# Editing a minibinder against a BON domain-containing protein

The starting design is a 70-residue minibinder that lays two helices against a BON domain-containing protein from Pirellulaceae.

Target sequence: MVTNPKLIPSPKRVHKENVLRAVRRRIDDCRYGFMFRKVSAEFEQGNLILRGCVPSFYLKQNLQELLREIPYVEQVVNDVDVINSCGLSSVRTRKSCC

Starting design: SAEAIRAEAHEFIKEEGEKDTKEEIIQFFVDMYGYDGAFAKGRDLTPLEMRELRRMIRQIVEEVIAELNN

The predicted pose of the binder on its target:
């Protein structure tokens, strides 16, 4: 009798759900959580991908540090735009994002 | 710019201002814009620059709080 993959729970779906729940929890527990209201997260193959916008580079960096220790996260891909903050953009400038 | 800072402070204080004291709000914005200012200049801000930033932030925060309380 061979083990059928359908009979074994898929840990990848559980990991993704746990990662995204942990992202929400850490942002909600953060003193600055409101500032991340325009940020979205996706999780794929160990990559936590962050998109959206924040008003400063300070926040962009703090968000990455806040989330990097979540279990199963191998890399944080920080694609968040910085807008309305001295014109310093690491990716692109979109004034309507915030 | 002071306009951008004021707009962000207005949204933050309106939505989250009751969670923090005025001094905590001021310090948060000083940390945020001080970091960005140092990044833009490629160096740490001098104590004088930090003091000027804090004064500007305090004025903005106090004006926003007064507007929202009326």
């Amino acid at each position: 009798m061979v083990t059928n993959p359908k009979l074994i729970p898929s840990p990848k779906r559980v990991h993704k759900e746990n990662v995204l729940r942990a992202v929400r929890r850490r942002i909600d527990d953060c003193r600055y959580g409101f500032m991340f209201r325009k940020v979205s997260a996706e999780f794929e193959q160990g990559n936590l991908i962050l998109r959206g916008c924040v008003p400063s580079f300070y926040l962009k960096q703090n968000l990455q540090e806040l989330l990097r220790e979540i279990p199963y996260v191998e890399q944080v891909v920080n694609d968040v735009d910085v807008i309305n903050s001295c014109g310093l953009s690491s990716v692109r400038t979109r004034k309507s994002c915030c | 710019s002071a306009e951008a800072i004021r707009a962000e402070a207005h949204e933050f204080i309106k939505e989250e201002g009751e969670k923090d004291t005025k001094e905590e709000i001021i310090q948060f914005f000083v940390d945020m814009y001080g970091y960005d200012g140092a990044f833009a200049k490629g160096r740490d801000l001098t104590p004088l620059e930090m003091r000027e930033l804090r004064r500007m932030i305090r004025q903005i925060v106090e004006e926003v709080i007064a507007e929202l309380n009326n």

Binder helix 1 rests on target F34, M35 and P55. Helix 2 stretches from target Y32 across the helix carrying target F57, Y58 and L59. All structures here are computed, so read every effect on binding as a prediction, not a measurement.

## E8I+E11M+Y35I

In helix 1, binder E8 touches target M35 and P55, while E11 grazes target F34 and R37. Binder Y35, in helix 2, meets target F57, Y58 and Q61. Once these edits are introduced, predicted binding weakens, and the starting design remains the current lead.

The pose shifts, I8 and M11 reach target L88, and I35 keeps only target Y58. Losing the tyrosine's broad coverage may matter, but the three effects cannot be separated.

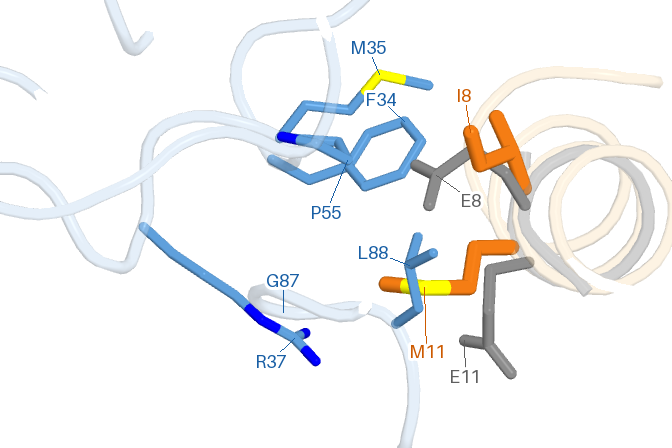
E8I+E11M near target F34, M35, P55 and L88, with the old binder overlaid on the new pose (old side chains gray, new orange, target residues blue). These views use one predicted model apiece and draw its polar contacts as dashes; the text goes by what most predictions agree on, which may be fewer bonds.

## E8L

This mutant changes only E8, the glutamate against target M35 and P55. Introducing E8L greatly increases predicted affinity, making this the current lead.

L8 keeps both partners, and a shift in pose settles binder E11 against target F34 and L88. Leucine probably suits this greasy patch because it avoids burying a charge.

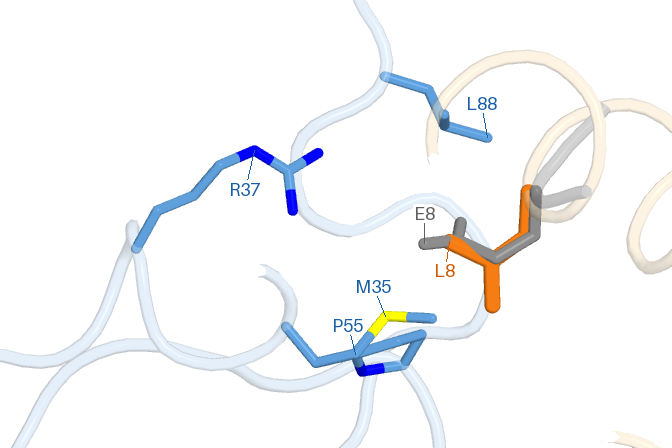
E8L beside target M35, R37, P55 and L88.

## A7L+M32Y+Y35I

Binder A7 skims target L88, M32 lies against target S56, Y58 and L59, and Y35 covers target F57, Y58 and Q61. The combined change badly hurts predicted binding and is dropped.

No reliable pose emerges. Tyrosine may be too bulky at binder position 32, and Y35I again appears in a weaker mutant, but neither is tested alone.

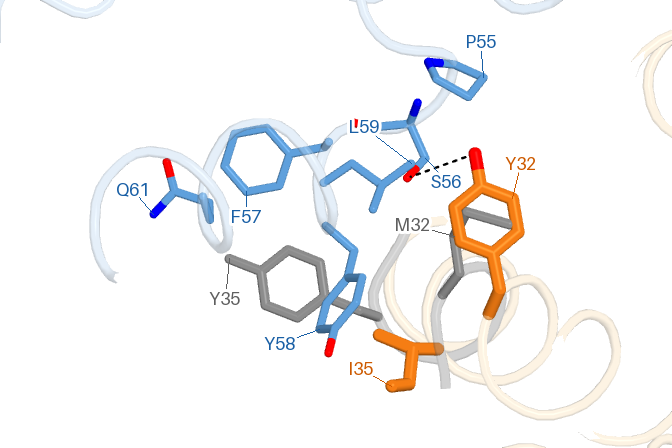
M32Y+Y35I near target S56, F57, Y58, L59 and Q61.

## F28I

F28, in binder helix 2, spans target Y32, M35 and L59. Carrying F28I, the binder is predicted to be weaker than the current lead.

I28 touches only target R31 and Y32. A short side chain that branches beside the backbone may lack the reach or flexibility this site needs.

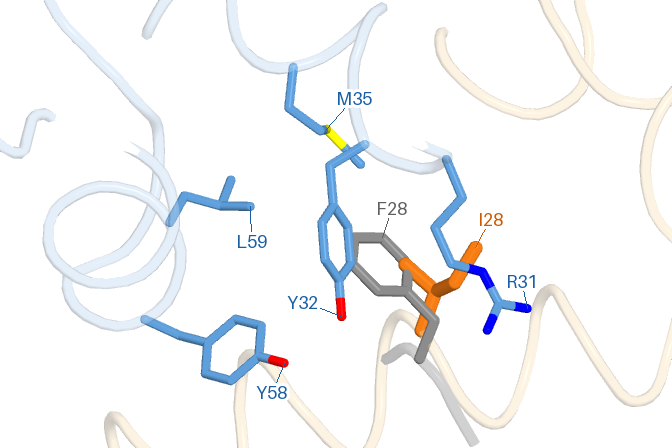
F28I among target R31, Y32, M35 and L59.

## D31I

Binder D31 leans on target Y58 from helix 2. With D31I, binding is expected to fall far below that of the current lead.

I31 still touches target Y58, but binder E11 loses target F34 and binder F28 loses target L59. The branched hydrophobe may disturb how both helices sit.

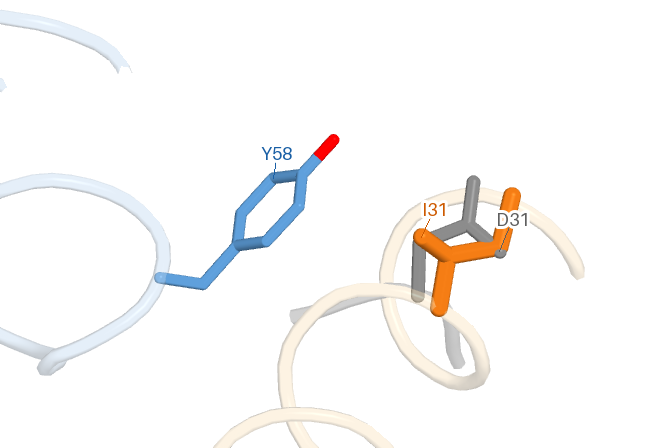
D31I next to target Y58.

## L8F

Binder L8 nestles against target M35 and P55. Once L8F is introduced, modelled binding becomes much weaker, so leucine stays.

F8 keeps both partners and adds target L88, while binder E11 loses target F34. The ring is probably too large to fit comfortably, even though it touches more of the target.

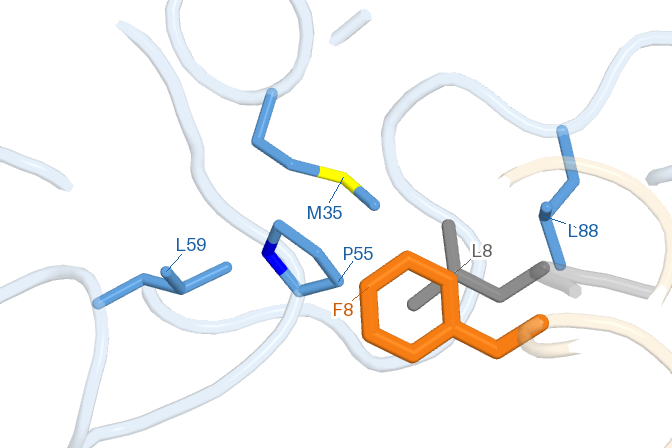
L8F near target M35, P55, L59 and L88.

## D20F

D20, in the loop between binder helices 1 and 2, touches target R31. Introducing D20F raises predicted affinity, and the current lead becomes E8L+D20F.

F20 holds on to target R31 and adds target Y32. An aromatic ring can lie along both arginine and tyrosine, which may be worth more here than aspartate's complementary charge.

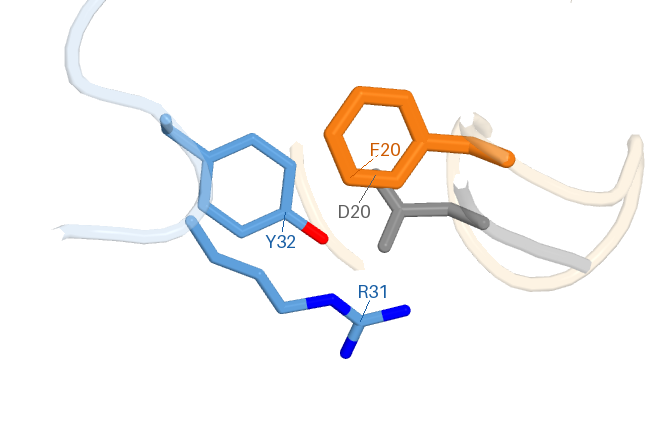
D20F beside target R31 and Y32.

## H10W+E16L+F20Y

Binder H10 has no steady target contact, E16 rests on target F34, and F20 meets target R31 and Y32. This change hurts predicted binding and is not kept.

W10 finds no steady partner, L16 stays on target F34, and binder E11 loses that ring. Y20 hydrogen-bonds to the backbone of target R31 but gives up target Y32. That may be a poor trade, though the other edits could also be responsible.

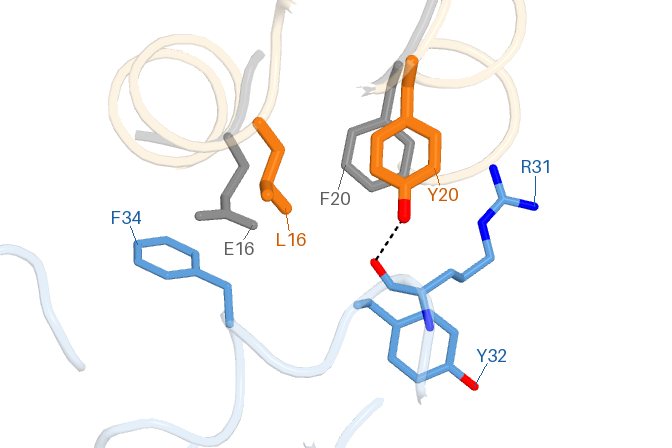
E16L+F20Y near target R31, Y32 and F34.

## F39W

Binder F39, in helix 2, sits against target F57. Carrying F39W, the binder is predicted to be about as strong as the current lead, which stays.

W39 has the same partner, and binder A4 settles onto target N84. The larger ring seems to offer nothing extra.

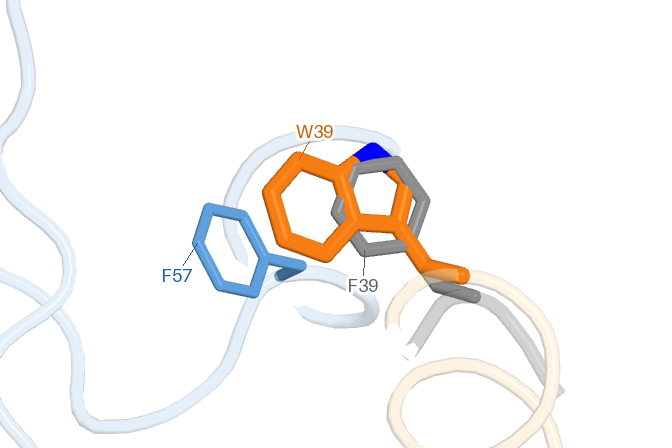
F39W next to target F57.

## D36L

Binder D36, in helix 2, touches target S56 and F57 and hydrogen-bonds to the backbone of target F57 and Y58. With D36L, binding is expected to drop sharply relative to the current lead.

The mutant has no dependable pose. Aspartate is well suited to capping the exposed backbone NH groups at the start of a helix, and leucine's inability to do so is the likely cause.

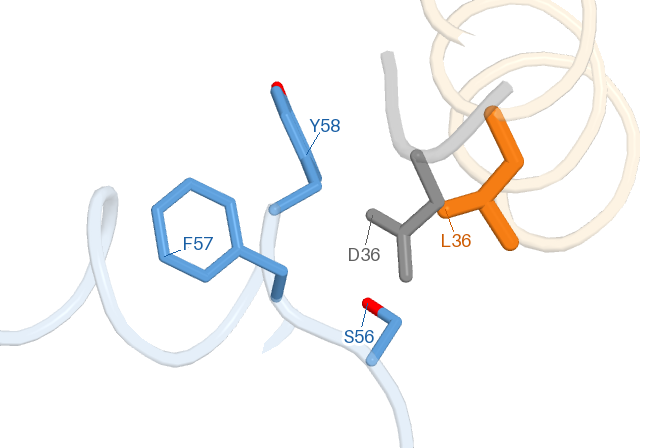
D36L near target S56, F57 and Y58.

## D36N

Here the aspartate bonded to the backbone of target F57 and Y58 becomes its neutral amide. Once D36N is in place, the binder is predicted to be far weaker, so D36 stays.

The pose shifts, both hydrogen bonds disappear, and N36 touches only target S56. Since the size hardly changes, the charged carboxylate itself appears to matter.

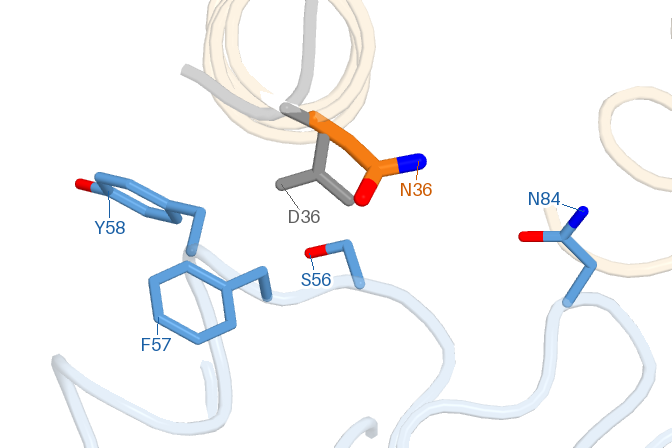
D36N near target S56, F57, Y58 and N84.

## D31F

This mutant replaces binder D31, which lies against target Y58. Introducing D31F lowers predicted affinity, and the edit is dropped.

F31 only brushes target Y58, and a new hydrogen bond from binder D36 to target S56 does not compensate. Together with D31I, this suggests that binder position 31 prefers a polar side chain.

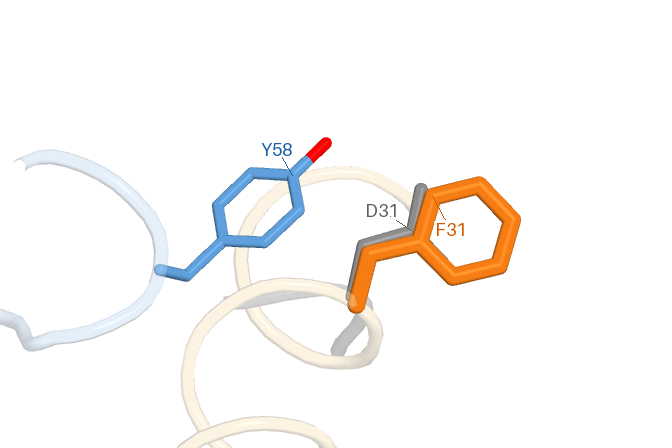
D31F beside target Y58.

## H10K+E11R+D36E

Binder H10 lacks a steady partner, E11 touches target F34 and L88, and D36 holds the backbone of target F57 and Y58. The triple change severely hurts predicted binding and is discarded.

The binder cannot be placed with confidence. Glutamate keeps the charge, but its extra carbon may misplace the carboxylate. The charge reversal at binder position 11 could also contribute.

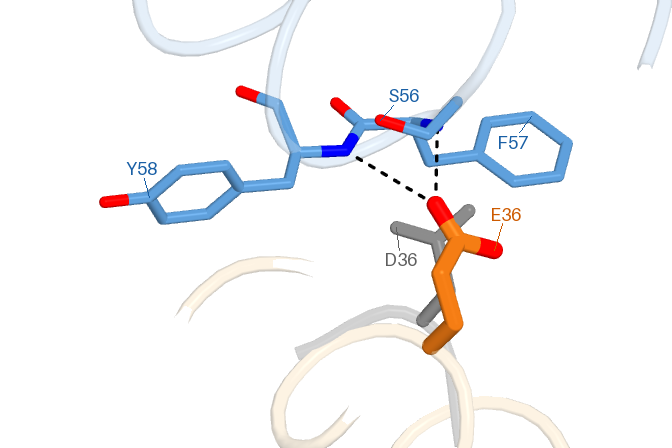
D36E near target S56, F57 and Y58.

## A4S

A4, early in binder helix 1, just reaches target N84. Carrying A4S, the binder is predicted to be essentially no different from the current lead, and alanine stays.

S4 makes the same glancing contact, so this edge position seems to accept either small residue.

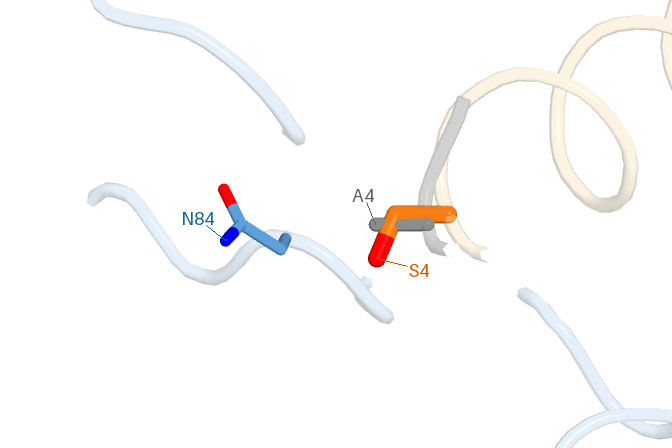
A4S next to target N84.

## F28M+D31Q+F39L

Along binder helix 2, F28 touches target Y32, M35 and L59, D31 touches target Y58, and F39 touches target F57. With all three edits, binding is expected to increase, and this mutant becomes the current lead.

M28 lies against target R31 and Y32, and its backbone hydrogen-bonds to that tyrosine. Q31 and L39 keep their predecessors' partners, while binder M32 gains target Y32 and M35 and loses target S56. Flexible methionine may allow a repacking that I28 does not, but the gain can only be assigned to the trio.

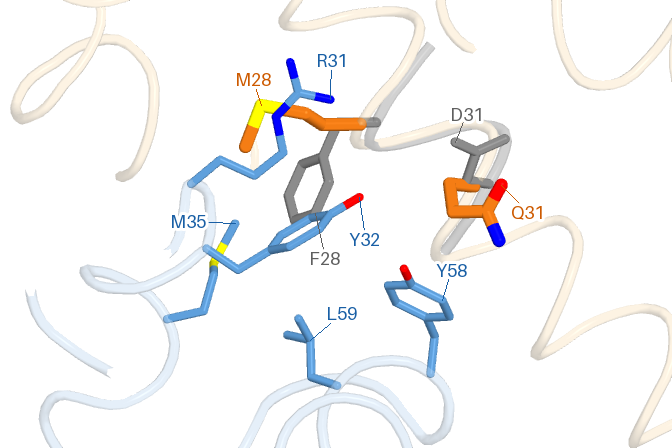
F28M+D31Q among target R31, Y32, M35, Y58 and L59.

## H10W+Q31D+D44P

Binder Q31 touches target Y58, while H10 and the loop residue D44 make no steady target contact. Once these edits are introduced, predicted binding is neither clearly tighter nor weaker, and the current lead stands.

D31 keeps target Y58, W10 grazes target R92, and P44 stays uninvolved. Aspartate and glutamine both seem acceptable at binder position 31, unless the other edits mask a difference.

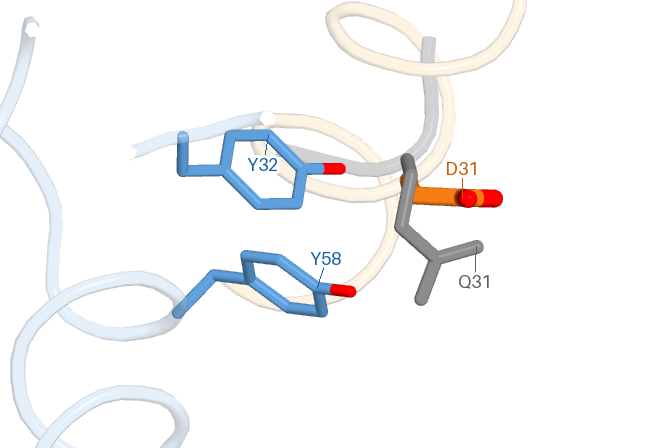
Q31D near target Y32 and Y58.

## D36M

Binder D36 still touches target S56 and bonds to the backbone of target F57 and Y58. Introducing D36M greatly decreases predicted affinity, so it is not kept.

There is no trustworthy pose to inspect. Like leucine, methionine presumably cannot replace the carboxylate's hydrogen bonds.

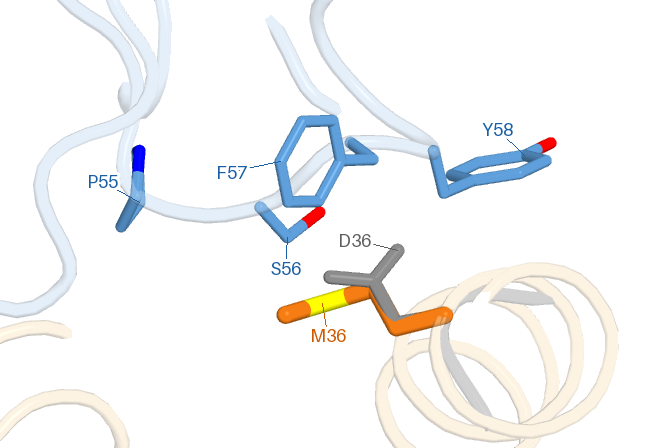
D36M overlaid on the earlier design's pose, near target P55, S56, F57 and Y58.

## E8L+D20F+F28M+D31Q+F39L

The best design overall carries these five edits. Its interface is modelled with confidence, and it is predicted to bind far better than the start.

Final sequence: SAEAIRALAHEFIKEEGEKFTKEEIIQMFVQMYGYDGALAKGRDLTPLEMRELRRMIRQIVEEVIAELNN

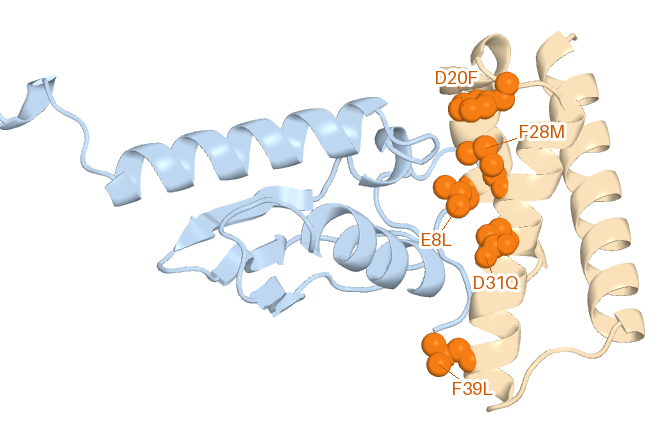
The whole final complex, with the target pale blue, the binder pale orange and side chains that differ from the start as orange spheres.

## What this target wants

The predictions favor aspartate at binder position 36, bonded to the backbone of target F57 and Y58, and leucine at position 8, against target M35 and P55. They also favor phenylalanine at loop position 20, beside target R31.

Along helix 2, the best model uses M32 and Y35 to cover the surface around target Y58, with a polar side chain at binder position 31. M28 and L39 are supported only in combination with Q31.

On the binder, the predictions argue against any replacement of D36, even a conservative one. They also disfavor glutamate or a bulky ring at position 8, isoleucine at 28 and hydrophobic side chains at 31.